Student: The target is a bacterial STAS domain-containing protein, and the binder is an antibody Fv.

Target sequence: MLKITRVTGTGTTTLMVSGRIRAEELPDLRRSVEAEPTRDVVLDLSEVSLVDVEVVRFLLHCEMQGIRLAHCPAYVREWMVREKRPP

Starting design: VH: QVQLQQSGPELVRPGVSVKISCKGSGYTSPYPVFHWVKQSHAESLEWIGVISPDGRYINYNQKFKDKATMTVDISSSTAYLELARLTSEDSAIYYCARGSILLLYIQYWGQGTLVTVSS VL: DIVMTQTPKFLLVSAGDKVTITCKASQSVSVSVTWYQQKPGQSPKLLIYYTKYRAAGVPDRFTGSGYGTDFTFTISTVQAEDLAVYFCQQDLNSPQTFGGGTKVEIK

Folding the sequences together gives this model.
């Protein structure tokens, strides 16, 4: 089950994301990131177990927008590289 | 209050190009985009593409890649849609629209710009 | 391209009737379906996003449900001001695609 915990620090908001992130849970994650008033956001993925391709595409959009991905699992990062390739 | 003000109707001859403007204000998302959508008749909506306000992200529907060019003017918060080599099949209402690149769905629509191509 | 097949194309109903509109996607779009209302002479207006969430100010009589390929939009008790064309849209895959629309008329 997806869980998102918001941790605020000195000017940066970290969203701690844990569990399985399926495409059906992605709206909650999208809205959580969108709700932050600035782009100074970190997504901490250290407790993420499984993701779908739609989540990988969302993470690519996040990085394109300047959102930082902390502790991204290696297989997710490799998948992101493959999805970044033009058709 | 979100506002999207599009330029007025265009009546043009075949083969000419037209450029539609869309001035946006009041949208508060940190991740804004403009969408363009074609409505050929009451029950026909086609997504043309999406562009970020800084022009760094552009994604076209491949059907329109040789017909449409999307641009933005950051300083005036104005998006543009240029339609090239117009034919009668390009006669339609063209909407600009507003959303977030992270949310994906279109939230707000402009009033539309009627383009009529007459021979 | 993901094809969104929207049915029916036309409904003639009485005020107070229940309206049900369906969209079927040619492949899974998970929950990424949005419903718009377009009243005569107006631009489309967002009603429902992510299958089931109502946009701000949208009355409770408008609901949505579905998952994957099969999606339903319902007006529980239709009112005269609900005369419009209704569109579904998937936004998960590029290009974003719309259903063919459903014209709802009130007799």
């Amino acid at each position: 089950m997806l869980k998102i915990t918001r941790v605020t620090g000195t000017g940066t908001t970290t969203l701690m994301v844990s569990g399985r992130i399926r495409a059906e849970e992605l709206p909650d994650l999208r809205r959580s990131v969108e709700a932050e008033p600035t782009r100074d956001v970190v997504l901490d993925l250290s407790e993420v177990s499984l993701v779908d391709v739609e989540v990988v595409r969302f993470l690519l959009h996040c990085e394109m927008q300047g959102i930082r991905l902390a502790h991204c699992p290696a297989y997710v990062r490799e998948w992101m590289v493959r999805e970044k390739r033009p058709p | 209050q979100v506002q999207l003000q599009q330029s007025g109707p265009e009546l043009v001859r075949p083969g000419v190009s037209v450029k539609i403007s869309c001035k946006g204000s009041g949208y508060t998302s940190p991740y804004p985009v403009f969408h363009w959508v074609k409505q050929s008749h009451a029950e026909s909506l086609e997504w043309i593409g999406v562009i970020s306000p800084d022009g760094r992200y552009i994604n076209y529907n491949q059907k329109f890649k040789d017909k449409a060019t999307m641009t933005v003017d950051i300083s005036s918060s104005t998006a543009y849609l240029e339609l090239a080599r117009l034919t009668s099949e390009d006669s339609a209402i063209y909407y600009c629209a507003r959303g977030s690149i992270l949310l994906l769905y279109i939230q707000y629509w402009g009033q539309g710009t009627l383009v009529t191509v007459s021979s | 391209d993901i094809v969104m097949t929207q049915t029916p194309k036309f409904l003639l109903v009485s005020a107070g009737d229940k309206v049900t509109i369906t969209c079927k996607a040619s492949q899974s779009v998970s929950v990424s379906v949005t419903w718009y209302q377009q009243k005569p002479g107006q631009s489309p207006k967002l009603l429902i996003y992510y299958t089931k969430y109502r946009a701000a100010g949208v009355p409770d009589r408008f609901t949505g449900s579905g998952y994957g390929t099969d999606f339903t939009f319902t007006i529980s008790t239709v009112q005269a001001e609900d005369l419009a064309v209704y569109f579904c849209q998937q936004d998960l895959n590029s290009p974003q695609t719309f259903g063919g629309g459903t014209k709802v008329e009130i007799k």

How does this design sit on the target?

Tutor: All the structures and outcomes here come from computation, not from experiment. Numbering is sequential along each chain, with no antibody scheme.

CDR-H3 lies against the target's helices. VH L102 rests among target V33, F58, H61 and C62, while VH L103 and L104 lean on target R30. VH S29 and S100 hydrogen-bond to target E34, and VH Y31 nestles near target Q65 and I67. VL mainly meets target E24, P27, R30 and R31.

Student: What does VH L104G in CDR-H3 do?

Tutor: It comes out behind in the prediction. The leucine lies against target R30, whereas glycine makes no lasting contact. A side chain that reaches the target seems useful here, and glycine may also loosen the loop. The starting sequence remains the working design.

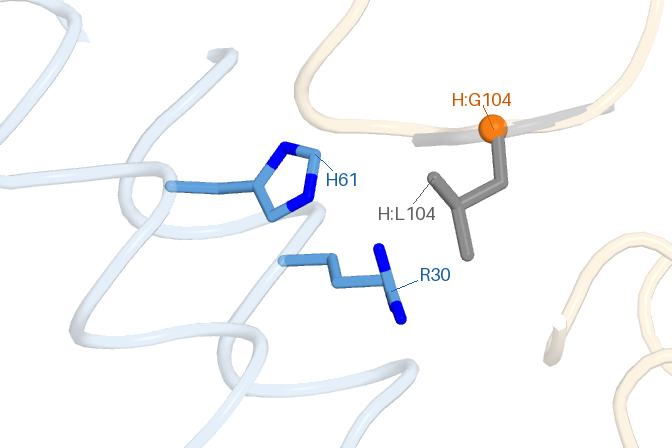
VH L104G, with the old side chain in gray, the new residue in orange, and target R30 and H61 in blue. Only one of the repeated predictions is pictured each time, with dashes for its possible hydrogen bonds; the text counts only contacts that most of the models share.

Student: And VH L104E at the same position?

Tutor: This candidate comes out about level. Glutamate replaces the packing against target R30 with a salt bridge and adds a hydrogen bond to target H61. Those bonds may only just repay the lost packing and the cost of pulling a charge out of water. The substitution is not kept.

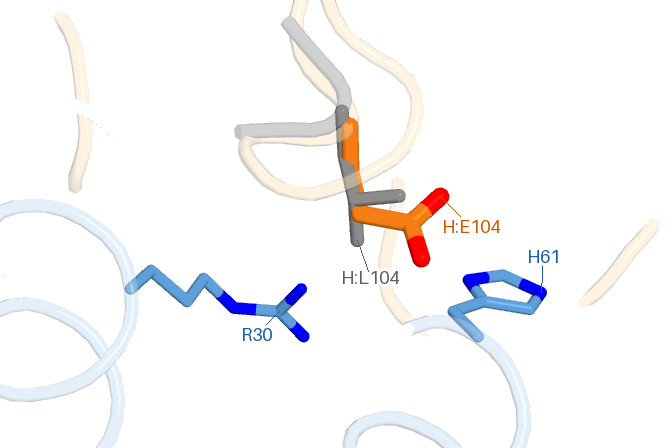
VH L104E beside target R30 and H61.

Student: What about VH Y57F in CDR-H2?

Tutor: The modelled interaction is essentially unchanged. Either ring rests on target M64, which suggests the tyrosine hydroxyl adds little in this pose. The working design keeps tyrosine.

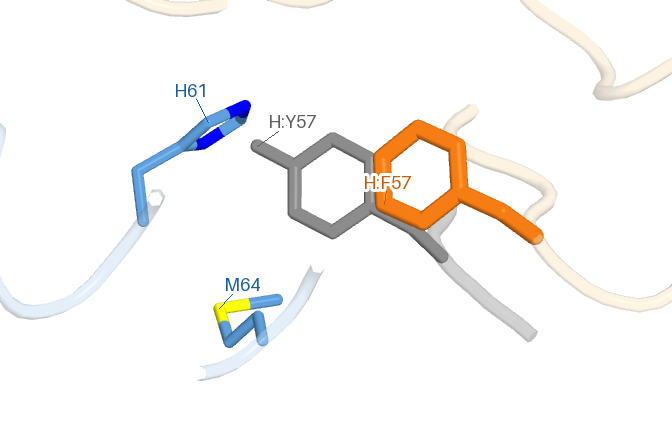
VH Y57F with target H61 and M64.

Student: How does VH Y31R in CDR-H1 fare?

Tutor: It falls far behind in the prediction and is dropped. Tyrosine fits against target V33, R39, Q65 and I67, but with arginine the binder has no reliable placement. Plausibly, a flexible, positive side chain is a poor replacement for a ring beside two hydrophobic residues and another arginine.

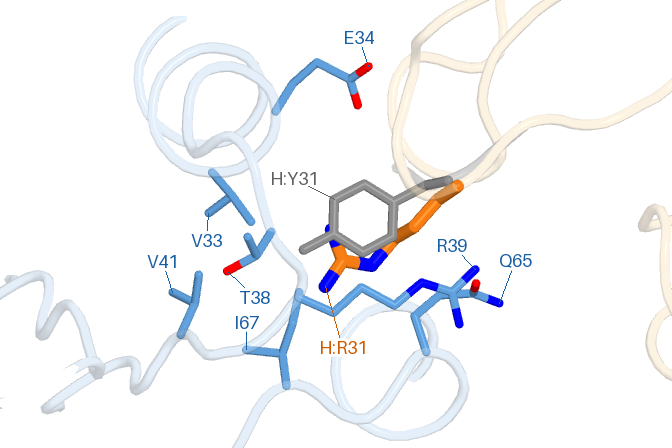
VH Y31R laid onto the earlier design's pose, among target residues including V33, R39, Q65 and I67.

Student: What happens with VH Q107E in CDR-H3?

Tutor: The modelled interaction gets stronger, and this becomes the working design. Glutamine has no consistent partner, while glutamate forms a salt bridge with target R30. The surroundings adjust too. VH Y27 gains a hydrogen bond to target R30, while VH L102 loses its backbone bond to that residue and meets target E34. VH L103 leaves target R31 and E34 and picks up L26. The likely benefit is a charge pair supplied from a previously idle position.

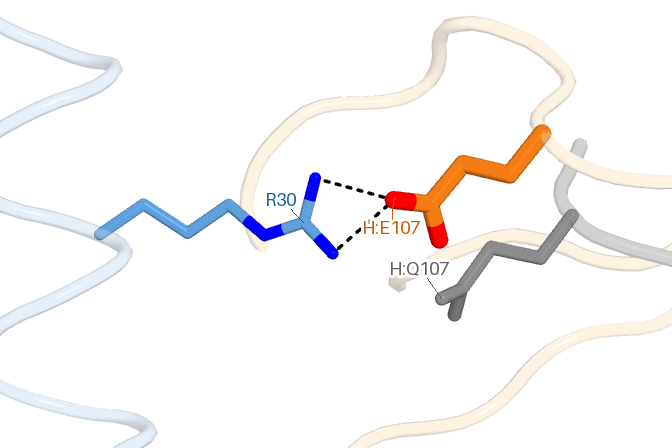
VH Q107E next to target R30.

Student: With that in place, what does VH L104E do?

Tutor: Now it comes out behind in the prediction, so leucine stays. In the working design, that leucine rests on target H61. Glutamate again bonds to target R30 and H61, but the pose shifts, undoing the adjustments at VH Y27, L102 and L103. With VH E107 already paired to target R30, a second acid may compete for the same partner. A substitution's effect depends on what surrounds it.

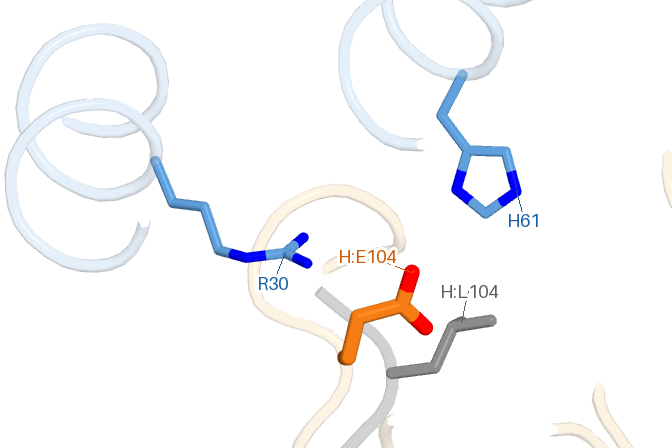
VH L104E shown with target R30 and H61.

Student: How about VH L102M, also in CDR-H3?

Tutor: The modelled interaction gets much weaker, and the candidate is set aside. Leucine is surrounded by target R30, V33, E34, F58, H61 and C62, and the methionine version yields no trustworthy pose. Both side chains are hydrophobic, so this pocket probably depends on leucine's compact, branched shape as well.

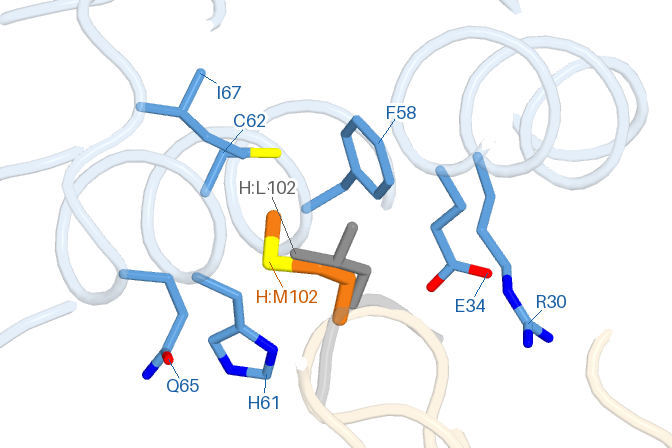
VH L102M overlaid on the earlier design's pose, with target residues including R30, F58, H61 and C62.

Student: What does VL Y50W in CDR-L2 do?

Tutor: It comes out far behind in the prediction. Tyrosine currently lies against target L26 and P27, whereas tryptophan meets target R30 and F58. Across the interface, VH P30 and Y31 lose their contacts with target R39. The larger ring may push the whole Fv out of position, and it is not carried forward.

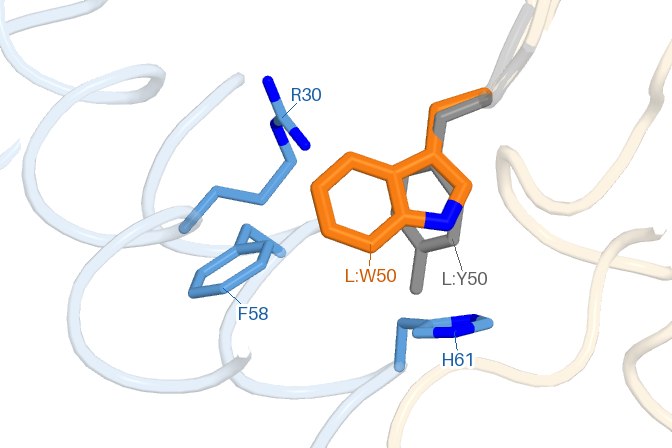
VL Y50W near target R30, F58 and H61, with the old binder laid onto the new pose.

Student: And VH S29H in CDR-H1?

Tutor: That makes the modelled interaction far weaker, so serine stays. Serine hydrogen-bonds to target E34, and with histidine the complex cannot be placed with confidence. Histidine can form hydrogen bonds too, but its ring may be too bulky to do so where a small hydroxyl fits.

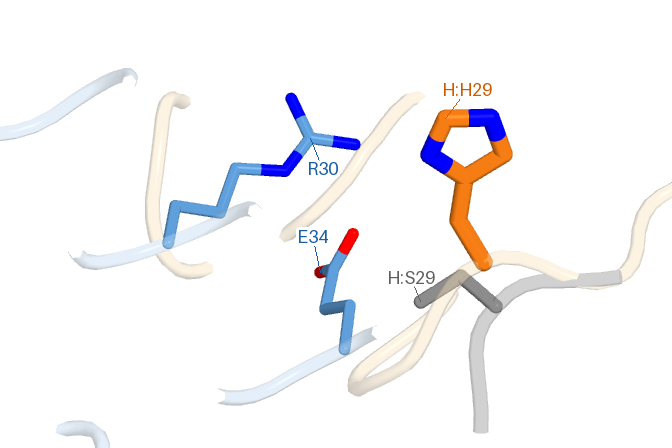
VH S29H laid onto the earlier design's pose, beside target R30 and E34.

Student: Where does VH L103D in CDR-H3 land?

Tutor: Far behind the working design in the prediction, and it is discarded. Leucine covers target L26, P27, R30 and F58, while the aspartate candidate has no dependable pose. Despite the nearby arginine, this patch is largely nonpolar, so burying a short, charged side chain there is probably costly.

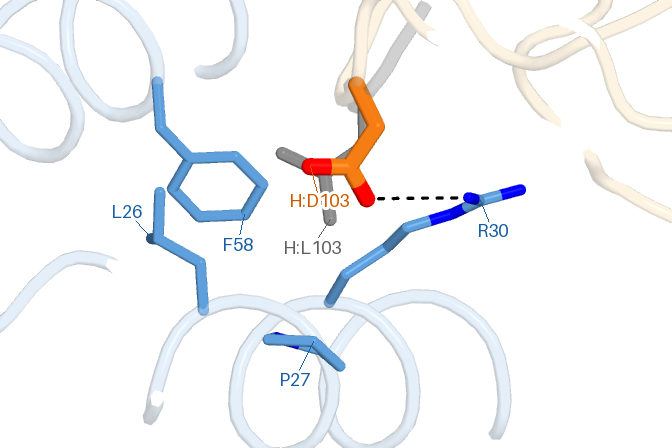
VH L103D with target L26, P27, R30 and F58.

Student: What about VH P32A in CDR-H1?

Tutor: It comes out ahead in the prediction and joins VH Q107E in the working design. Proline only grazes target R39, and alanine has no persistent contact, so the position's own contacts don't explain the gain. Elsewhere, VH P30 settles against target R39, VH Y57 meets target P87, and VH N59 hydrogen-bonds to the backbone of that same P87. Removing proline's constraint may let the loops seat differently.

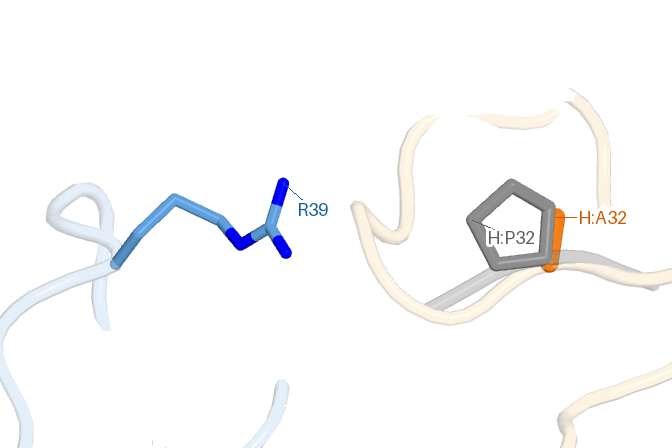
VH P32A near target R39.

Student: How does VL Q96R in CDR-L3 turn out?

Tutor: The modelled interaction strengthens, and the working design takes this substitution too. Glutamine makes no steady contact, and arginine merely brushes target P87. Meanwhile VH Y27 gains packing and a hydrogen bond with target E34, and VH D54 forms a salt bridge with target R39. Some packing is lost: VH Y31 with target V33, VH L103 with target P27, and VL Y50 with target A23. The benefit may therefore be largely indirect.

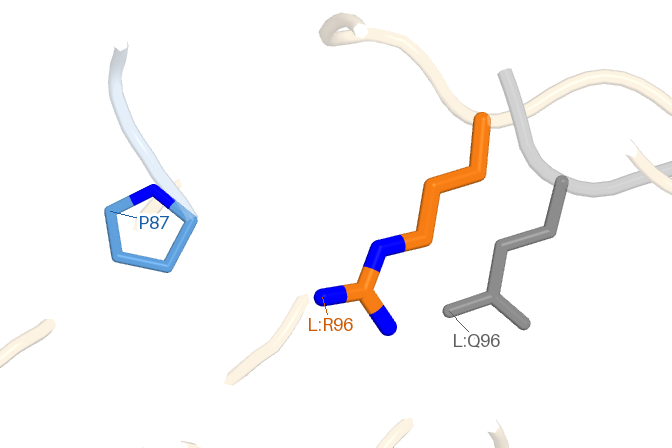
VL Q96R beside target P87.

Student: What does VH L104G do in this setting?

Tutor: Here it comes out far behind in the prediction, and leucine is retained. Leucine now touches target H61 and P87, and glycine holds neither. The salt bridge from VH D54 to target R39 also goes, as does a close approach of like charges between VH R56 and target R39. The setback is larger than in the starting design, perhaps because leucine now supports more of the interface.

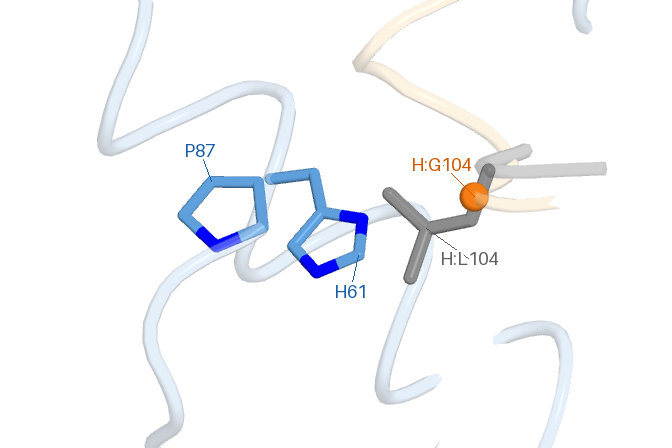
VH L104G with target H61 and P87.

Student: And VH L102R in CDR-H3?

Tutor: The modelled interaction weakens sharply, leaving the working design as it is. Leucine sits among target R30, V33, F58, H61, C62 and Q65, with a backbone hydrogen bond to H61. No convincing pose emerges for arginine. Its charge probably suits the pocket poorly, though methionine's result suggests that losing leucine's shape is damaging in itself.

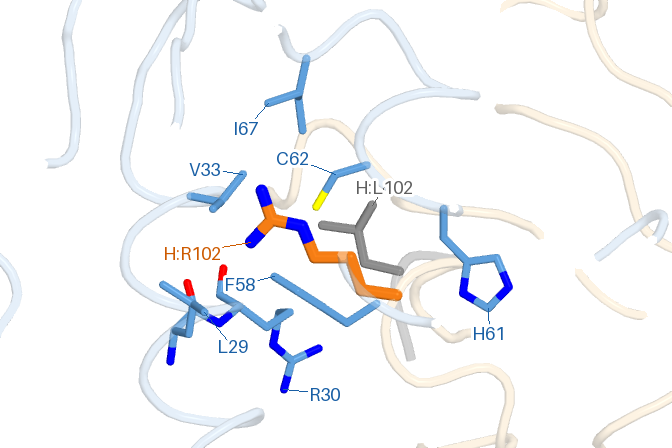
VH L102R overlaid on the earlier design's pose, among target residues including V33, F58, H61 and C62.

Student: What happens with VL R96L in CDR-L3?

Tutor: This candidate ends up far behind in the prediction, so arginine stays. The light touch on target P87 disappears, VH I101 also loses that residue, and VH Y27 lets go of target E34. Some packing returns, including VH Y31 on target V33 and VL Y50 on target A23, but evidently does not compensate. Since both glutamine and leucine trail arginine, its length or charge may help set the pose.

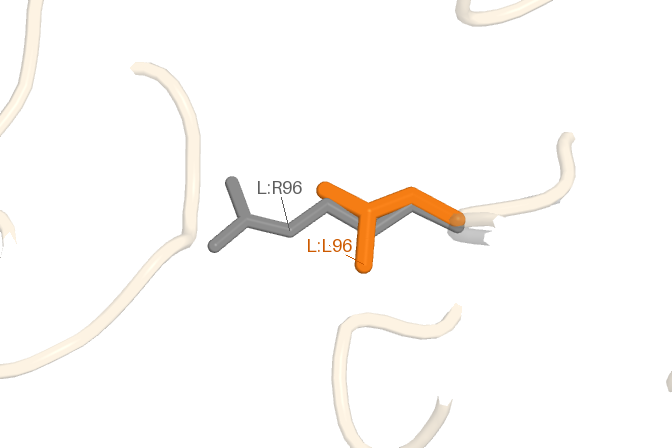
VL R96L, with the old binder laid onto the new pose and no target residue close enough to be drawn.

Student: How about VH Y27L in CDR-H1?

Tutor: The modelled interaction gets weaker, and tyrosine is kept. Tyrosine hydrogen-bonds to target R30 and E34 and lies against E34. Leucine makes no stable contact, and nearby VH S29 loses its own bond to target E34. The ring's reach and its hydroxyl seem to help organize this polar cluster.

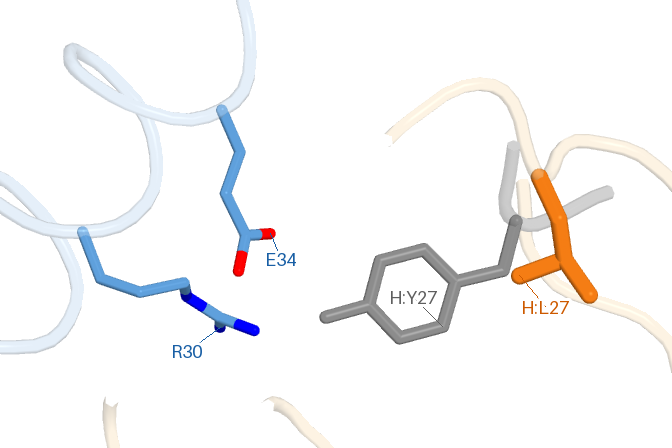
VH Y27L beside target R30 and E34.

Student: Which design is best overall?

Tutor: The one carrying VH P32A, VH Q107E and VL Q96R. It comes out far ahead of the start in the prediction, and its interface is modelled with confidence.

Final design: VH: QVQLQQSGPELVRPGVSVKISCKGSGYTSPYAVFHWVKQSHAESLEWIGVISPDGRYINYNQKFKDKATMTVDISSSTAYLELARLTSEDSAIYYCARGSILLLYIEYWGQGTLVTVSS VL: DIVMTQTPKFLLVSAGDKVTITCKASQSVSVSVTWYQQKPGQSPKLLIYYTKYRAAGVPDRFTGSGYGTDFTFTISTVQAEDLAVYFCQQDLNSPRTFGGGTKVEIK

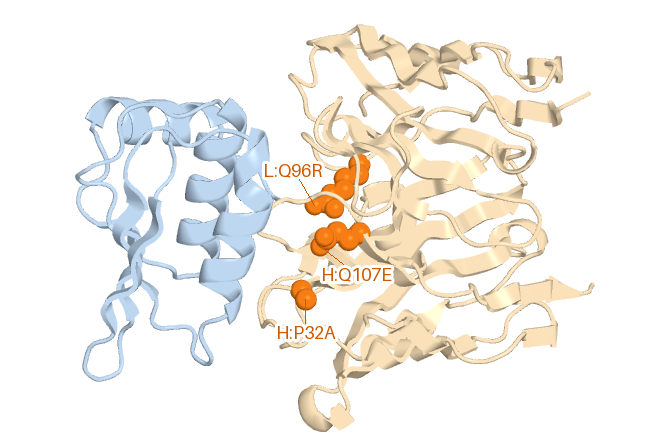
The whole final complex, with the target in pale blue, the binder in pale orange, and side chains that differ from the start as orange spheres.

Student: So what does this target want from a binder?

Tutor: The predictions favor a hydrophobic center in CDR-H3: leucine at VH 102 in the pocket around target V33, F58, H61 and C62, leucine at VH 103 against target L26 and F58, and leucine at VH 104 against target H61 and P87.

Around it, they favor well-placed partners for the target's charges. Glutamate at VH 107 pairs with target R30, tyrosine at VH 27 bonds to target R30 and E34, and a small serine at VH 29 also bonds to E34. Tyrosine suits VH 31 and VL 50, while alanine at VH 32 and arginine at VL 96 appear to help mostly through contacts made elsewhere.

They argue against putting charge at VH 31, 102 or 103, exchanging VH L102 even for methionine, removing the side chain at VH 104 or making it acidic alongside VH E107, and adding bulk at VH 29 or VL 50.